The target was a DNA transposition protein from Pseudomonadota, or possibly one domain of it: MNGIQLHDLPESAQNIVRLIGIGKALRLIERLGGTTFPVAKGLTRMGQARYELLAEVIGMDASDTLTAEYGGETLYVPSCKAALRRVRDRAIHTRFDAMVKGGHSANGAVAELALEHKISDRRIWDILKVLPDSQDVQQTLF

The starting design was a 71-residue minibinder: MRELEIDAKEAMRRFKEKGGKDFPEWGIEDARAFKEFMREVLRKQGYTEEEARDGIAILIKQLFKLEEEKQ

This is the structural model for those sequences.
């Protein structure tokens, strides 16, 4: 087995990743992981307030997507940030290799990945320096 | 980011002192007012804009936890 895969994560995490992408899903799980979140349709005052707070965490586009899927329901936000980070890091490695093989400069590939995942170029380089799931983060980071 | 110096209970206390409503009474304008209020508070404490956004997310999680405890 090549390390933890998306299908190894809780089904709720898989659904969230499918709906809003791995970057926004990781942000949600990092901030709201381990909570039960009532996703409102925005019909009540509290529902509108909850939508606004959700949008602060994951942005309006992702909030709209989750509201469309889960509006009026309770969303369990799983506590699996470490596992999802490893899935993200593997995806970054794969994308970087494909981009460079396809003709991107290394710096150009890193810049695109940083924008896509909403982390700094330095963080992308740190991820690329080590394999996912086997990293001793303290020794390989600045 | 460095650990927050304020939790959600203290944040709500300060928000209500400024005329804000208690969490169960919020509509969209109240949620927006709370976020803007806390953004300024955290900025004055020396957090960057990104750090303040992360701090607001922490406070949001605490607010939902407090509301869940009342149910």
């Amino acid at each position: 087995m090549n390390g933890i895969q998306l299908h190894d994560l809780p089904e709720s995490a898989q659904n969230i990743v499918r709906l809003i992408g791995i970057g926004k899903a990781l942000r949600l799980i990092e901030r709201l992981g381990g909570t039960t979140f009532p996703v409102a349709k925005g019909l009540t005052r509290m529902g509108q307030a909850r939508y606004e707070l959700l949008a602060e965490v994951i942005g309006m586009d992702a909030s709209d997507t989750l509201t469309a899927e889960y509006g009026g329901e309770t969303l369990y936000v799983p506590s699996c940030k470490a596992a999802l980070r490893r899935v993200r890091d593997r995806a970054i490695h794969t994308r970087f290799d494909a981009m460079v093989k396809g003709g991107h400069s290394a710096n150009g590939a890193v810049a695109e990945l940083a924008l896509e995942h909403k982390i700094s170029d330095r963080r992308i380089w740190d991820i690329l320096k080590v394999l996912p799931d086997s990293q001793d983060v303290q020794q390989t980071l600045f | 980011m460095r650990e927050l110096e304020i939790d959600a209970k203290e944040a709500m206390r300060r928000f209500k002192e400024k005329g804000g409503k208690d969490f169960p009474e919020w509509g969209i304008e109240d949620a927006r007012a709370f976020k803007e209020f806390m953004r300024e508070v955290l900025r004055k404490q020396g957090y960057t804009e990104e750090e303040a956004r992360d701090g607001i997310a922490i406070l949001i999680k605490q607010l939902f936890k407090l509301e869940e405890e009342k149910q």

The site on the target comprised helical residues R31, L32, R45, M46, Q48 to R50, E52 to L54, E56 and V57, loop residue G33, and a strand from G34 to P38. It mixed nonpolar side chains with charges of both signs. All structures and changes in binding described here were predicted computationally, and none was observed experimentally.

Each mutant was made from, and compared with, the parent sequence, meaning the best design up to that point. Edited positions always belong to the binder. The first parent sequence was the starting design, which could not be placed reliably on the target.

## Mutant 1

Two edits were made in helix 3, R to F at position 53 and F to Y at position 64. Neither original residue had a known partner on the target. The predicted effect was negative. Placement remained uncertain, so no contact could explain the result.

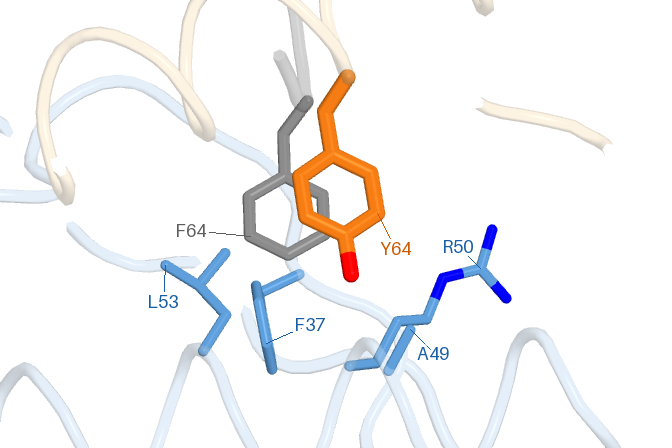
F to Y at position 64 near target F37, A49, R50 and L53, with the old side chain in gray, the new one in orange and target residues in blue. Each close-up shows one of several predicted models, with close polar atoms joined by dashes; the text follows the consensus of the predictions, so the two can differ.

## Mutant 2

This mutant combined D to F at position 30, in helix 2, with F to W at position 64, again at residues without established contacts. The pair had a negative predicted effect. The extra aromatic surface did not yield a defined complex.

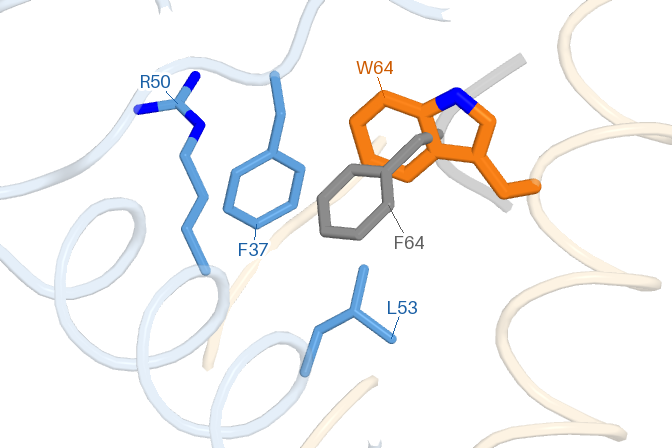
F to W at position 64, with target F37, R50 and L53.

## Mutant 3

K to M at position 35, in helix 2, accompanied K to M at position 61, in helix 3. What the lysines touched was unknown. Together the edits were negative in the prediction. Methionine keeps a long, flexible chain without the charge, but the binder still found no reliable position.

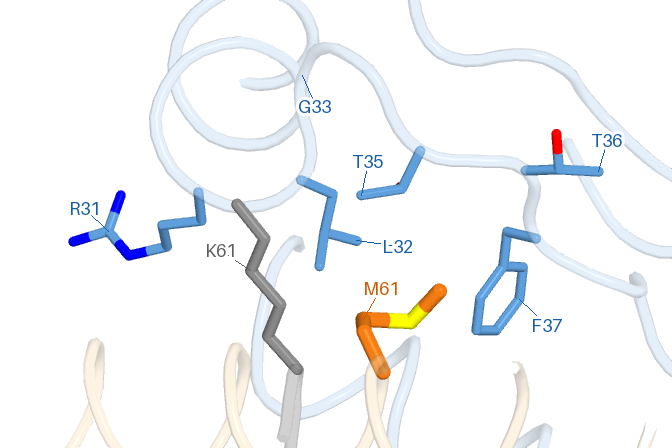
K to M at position 61 beside target residues R31 to F37.

## Mutant 4

The edits were K to E at position 35 and L in place of E at position 67, in helix 3, where neither old residue had an assigned partner. A negative effect was predicted. With the complex still undefined, the charge reversal could not be judged apart from the added leucine.

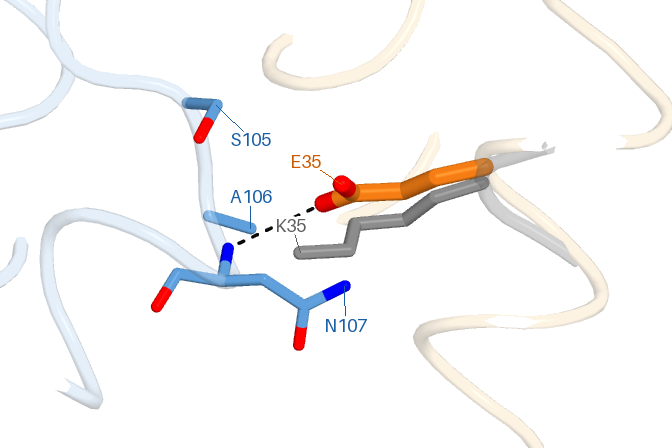
K to E at position 35 near target S105, A106 and N107, with the old binder overlaid on the new pose.

## Mutant 5

K to H at position 35 was tested alone, its lysine still lacking any known contact. The predicted effect was negative. Histidine is shorter and mostly uncharged, but the placement was too doubtful to show whether either property mattered.

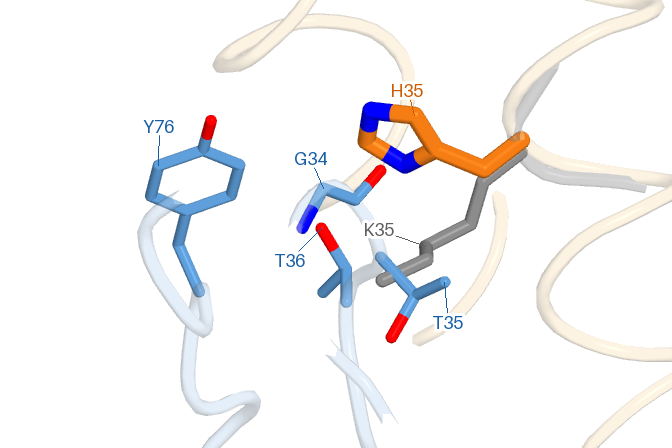
K to H at position 35 near target G34, T35, T36 and Y76, with the old binder overlaid on the new pose.

## Mutant 6

Two phenylalanines with no established contacts were replaced, by F to M at position 23, in the loop before helix 2, and F to E at position 64. The computed effect was negative. Both rings were gone, and no dependable interface emerged to apportion the loss between them.

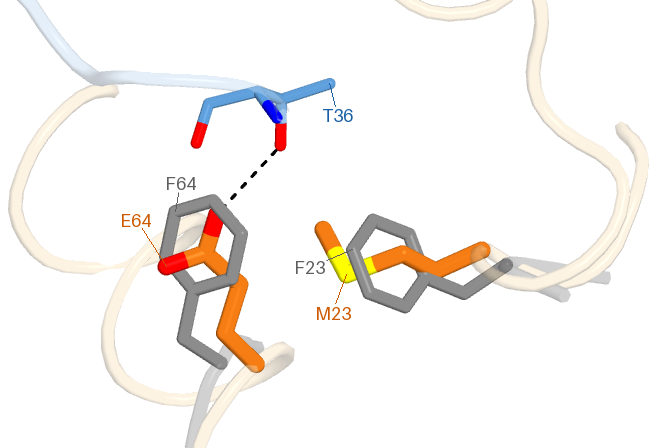
F to M at position 23 and F to E at position 64, with target T36 and the old binder overlaid on the new pose.

## Mutant 7

D to N at position 30 exchanged a carboxylate with no known partner for an amide of similar size. Removing this charge had a negative predicted effect. The binding mode stayed unresolved, leaving the cause unclear.

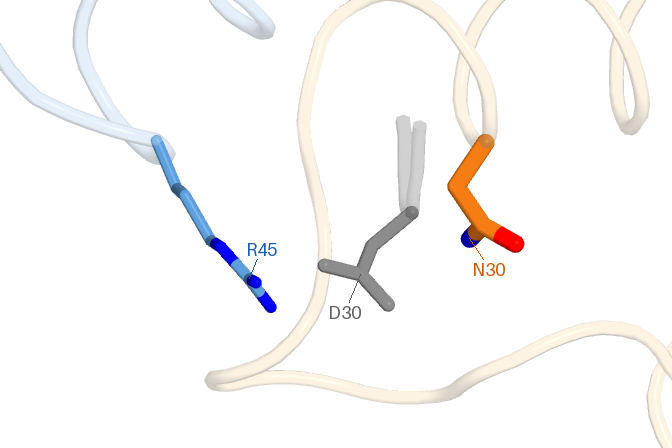
D to N at position 30, with target R45.

## Mutant 8

F to Y at position 23 added a hydroxyl to a loop residue whose contacts were undetermined. The predicted effect was strongly positive, and this mutant became the parent sequence.

The binder now adopted a well-defined position, with Y23 resting against target M46 and L53. An aromatic ring suits these nonpolar side chains, and the hydroxyl may have favored one orientation at the edge of the patch. No hydrogen bond from it to the target was identified, however, so the contacts did not fully explain the size of the gain.

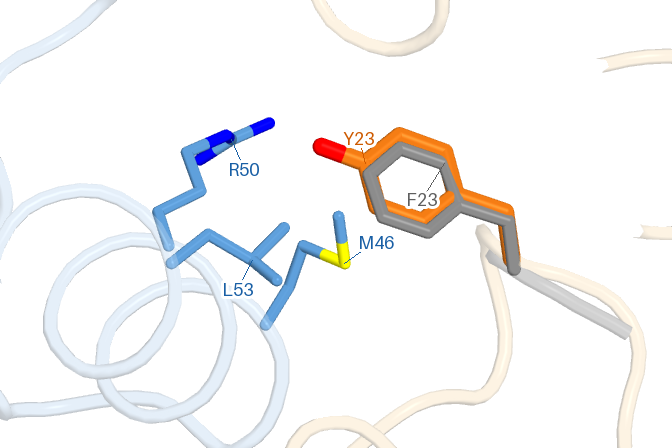
F to Y at position 23, with target M46, R50 and L53.

## Mutant 9

R to I at position 53 altered a helix 3 residue that only grazed target E56. The prediction showed a negative effect. The isoleucine made equally marginal contact with E56, while binder K65 lost its packing against target T35. A positive charge near the glutamate may have been useful even without a salt bridge.

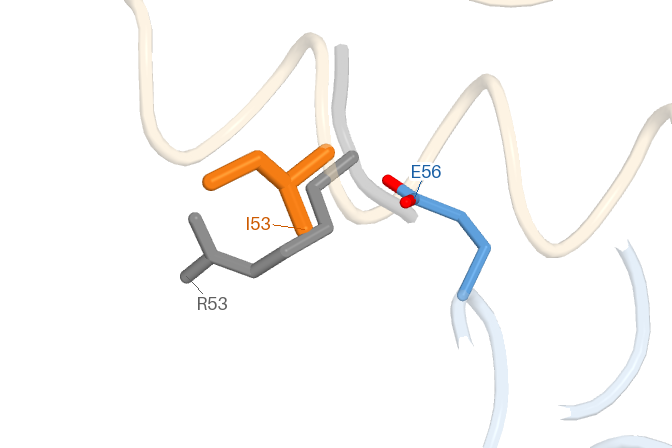
R to I at position 53, with target E56.

## Mutant 10

I to A at position 60 shortened a helix 3 side chain that lay against target L53, E56 and V57. The predicted effect was strongly negative.

Alanine reached only L53. Binder A31 also left target L53, and binder K65 lost a hydrogen bond to the backbone of target G34. The isoleucine probably filled a space on the target helix in a way that held neighboring contacts in register.

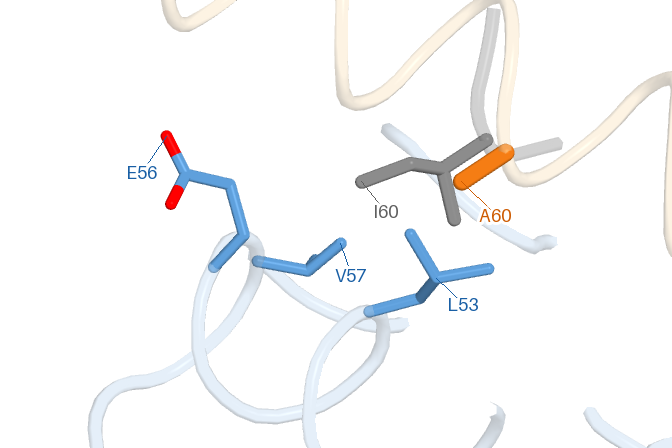
I to A at position 60, with target L53, E56 and V57.

## Mutant 11

I to P at position 28 was paired with R to K at position 53. I28, near the start of helix 2, had packed against target Q48 and E52, while R53 brushed target E56. The predicted effect was positive, and both edits entered the parent sequence.

P28 lay against target R45 and Q48, and K53 remained at the fringe of E56. The gain came despite the loss of a salt bridge from binder D30 to target R45 and of packing between binder K35 and target E52. Proline is well tolerated in the first turn of a helix and may have stiffened it, while lysine preserved the charge at position 53. Their contributions were not separated.

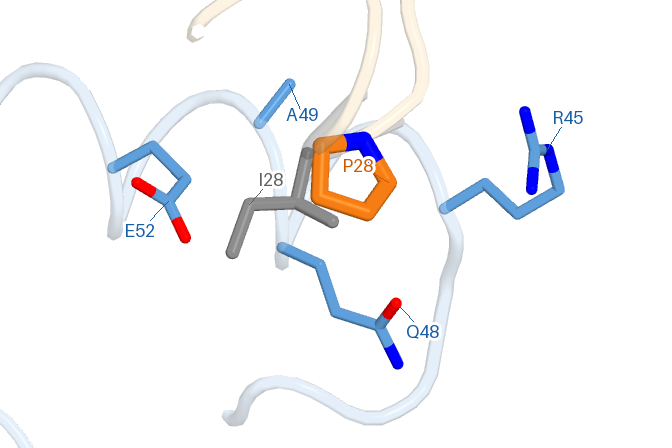
I to P at position 28, with target R45, Q48, A49 and E52.

## Mutant 12

Helix 3 received D to E at position 54 and E to A at position 68. D54 had formed a salt bridge with target R31, and E68 had leaned on target T36. The combination had a positive predicted effect and was carried forward as the parent sequence.

E54 kept the bridge to R31, whereas A68 scarcely reached T36. Elsewhere, binder K61 gained packing against target T35, and binder R39 lost a salt bridge to target E56. The longer acid may have met R31 more easily, or the smaller alanine may have let the helix settle against the target strand. Neither edit could be credited alone.

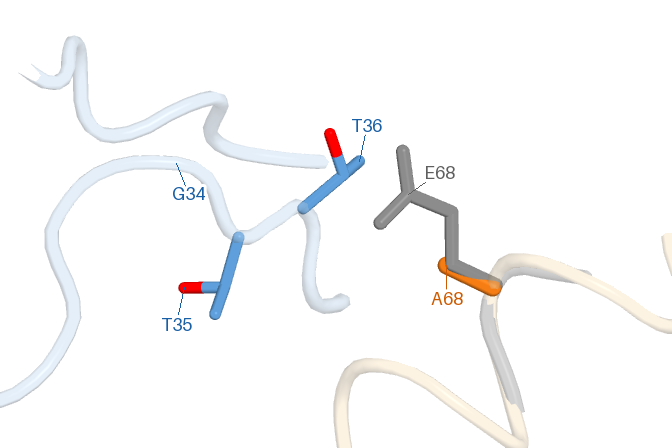
E to A at position 68, with target G34, T35 and T36.

## Mutant 13

E to Y at position 67 replaced the helix 3 glutamate that formed a salt bridge with target R50. This edit was negative in its predicted effect. The tyrosine held no persistent contact with the target. Although aromatic rings can stack on arginine, this one apparently offered nothing to replace the charge pair.

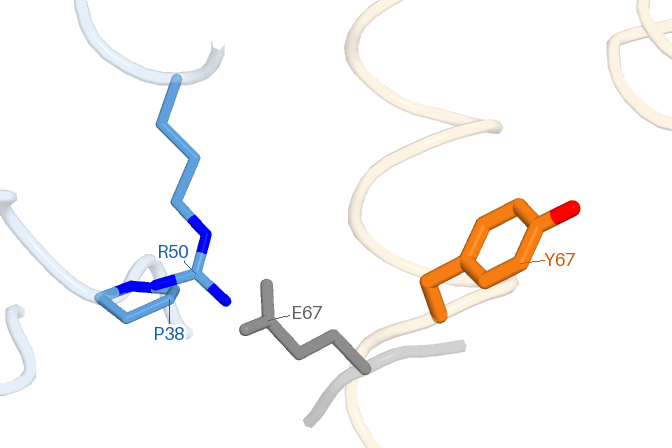
E to Y at position 67, with target P38 and R50.

## Mutant 14

F to L at position 64 changed a residue that sat against target L32, F37 and L53. A negative effect was computed.

Leucine retained only F37. Binder Y23 and A31 both lost contact with target L53, and binder A57 moved from target V57 to R31. The salt bridge from binder R39 to target E56 returned, but evidently did not compensate. The phenyl ring probably spanned this nonpolar patch in a way that the smaller leucine could not.

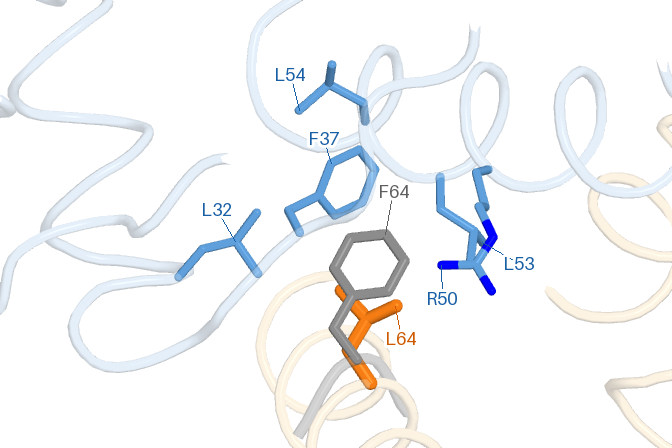
F to L at position 64, with target L32, F37, R50, L53 and L54.

## Mutant 15

Helix 2 carried P to D at position 28 and A to L at position 31. P28 had touched target R45 and Q48, and A31 had nestled against target A49, E52 and L53. The predicted effect was large and negative.

The binder could no longer be placed reliably. Leucine may have been too bulky where alanine approached the target helix so closely, though the replacement of proline could also have been responsible.

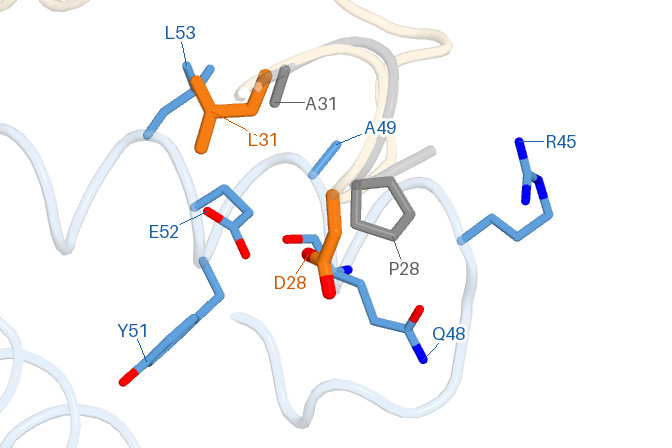
P to D at position 28 and A to L at position 31, overlaid on the parent's pose, with target R45, Q48, A49, Y51, E52 and L53.

## Mutant 16

P to Y at position 28 was combined with F to N at position 64. The proline had contacted target R45 and Q48, and the phenylalanine target L32, F37 and L53. Together they had a strongly negative predicted effect.

No well-defined complex remained. A small polar amide is a poor match for that nonpolar patch, consistent with the loss seen for leucine at position 64, but the bulky Y28 may have contributed as well.

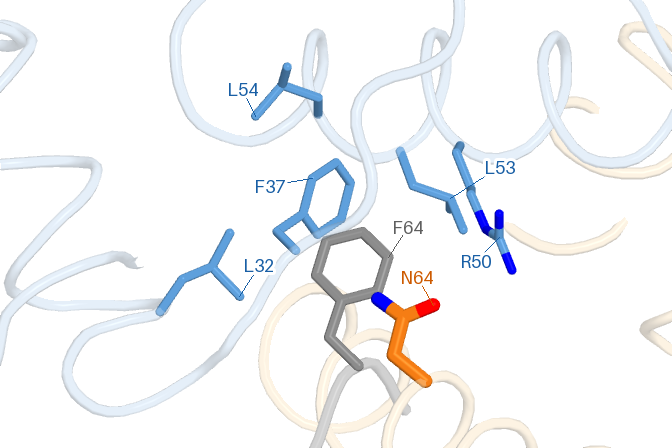
F to N at position 64, with target L32, F37, R50, L53 and L54.

## Mutant 17

The edits were Y to E at position 23 and I to T at position 60. Y23 had covered target M46 and L53, and I60 had met target L53, E56 and V57. The computed effect was strongly negative.

E23 made only glancing contact with M46 and L53, and T60 kept L53 and V57 but lost E56. Binder K35 came to rest on target L53, while binder K61 and K65 both left target T35. Each edit put a smaller, more polar group beside L53, so both plausibly weakened the nonpolar core.

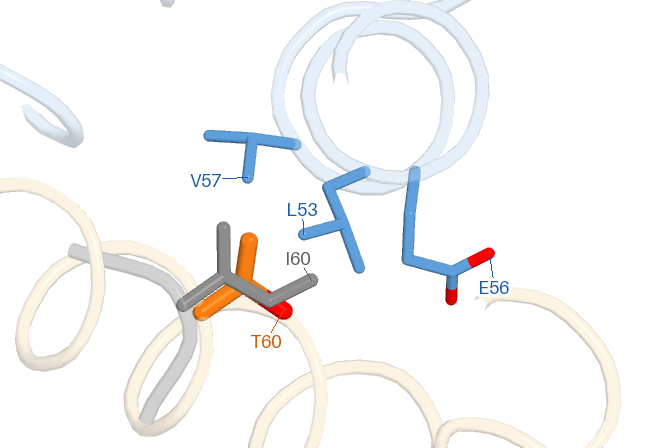
I to T at position 60, with target L53, E56 and V57.

## Mutant 18

I to L at position 60 substituted an isomer for the residue packed against target L53, E56 and V57. The predicted effect was strongly negative.

Leucine touched the same residues, and the only contact lost was between binder A57 and target V57, which hardly accounted for so large a change. Taken with the alanine and threonine mutants, the result suggested that this position needed both the size and the branching pattern of isoleucine.

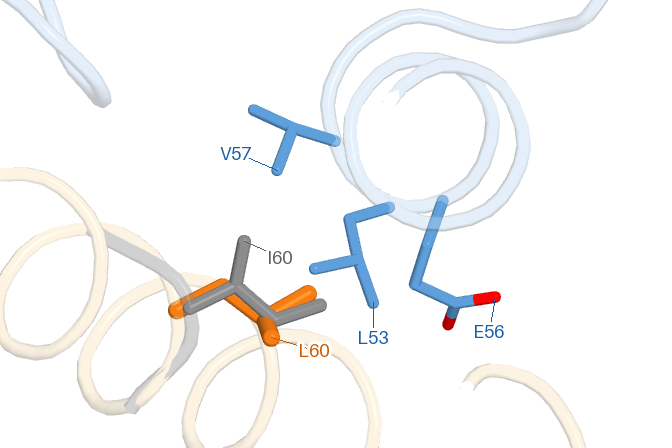
I to L at position 60, with target L53, E56 and V57.

## Final design and preferences of the target

Mutant 12 was the best design overall, with a confidently modelled interface and far better predicted binding than the start. It carried F to Y at position 23, I to P at position 28, R to K at position 53, D to E at position 54 and E to A at position 68.

Its sequence was: MRELEIDAKEAMRRFKEKGGKDYPEWGPEDARAFKEFMREVLRKQGYTEEEAKEGIAILIKQLFKLEAEKQ

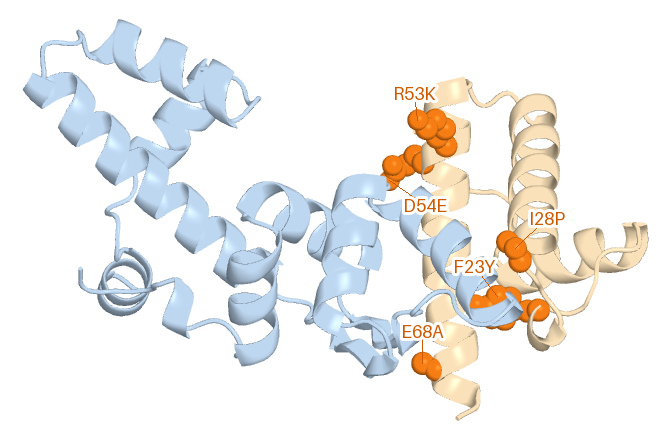
The whole final complex, with the target in pale blue, the binder in pale orange and side chains that differ from the start as orange spheres.

The predictions favored a closely fitted nonpolar core around target L53, formed by binder Y23, W26, A31, I60 and F64. Single edits supported tyrosine over phenylalanine at position 23, beside target M46, isoleucine at position 60, beside target V57, and phenylalanine over leucine at position 64, reaching target L32 and F37. Proline at position 28 and a small residue at position 31 also appeared suitable, although they were tested only in paired edits.

Complementary charges surrounded this core. Binder E29, E54 and E67 paired with target R45, R31 and R50, respectively, while binder R32 and K35 engaged target E52, with K35 also bridging to E56. Binder K61 and K65 lay against target T35, and K61 hydrogen-bonded to the backbone of target G33. Among the salt bridges of the final design, only that of E67 was probed by removing it in a single edit.

The predictions disfavored smaller or polar residues in the core, a nonpolar residue in place of the positive charge at position 53, and loss of the acid facing target R50. Even leucine, a conservative replacement at positions 60 and 64, lowered predicted binding, suggesting that this target required the proper side-chain shape as well as hydrophobicity.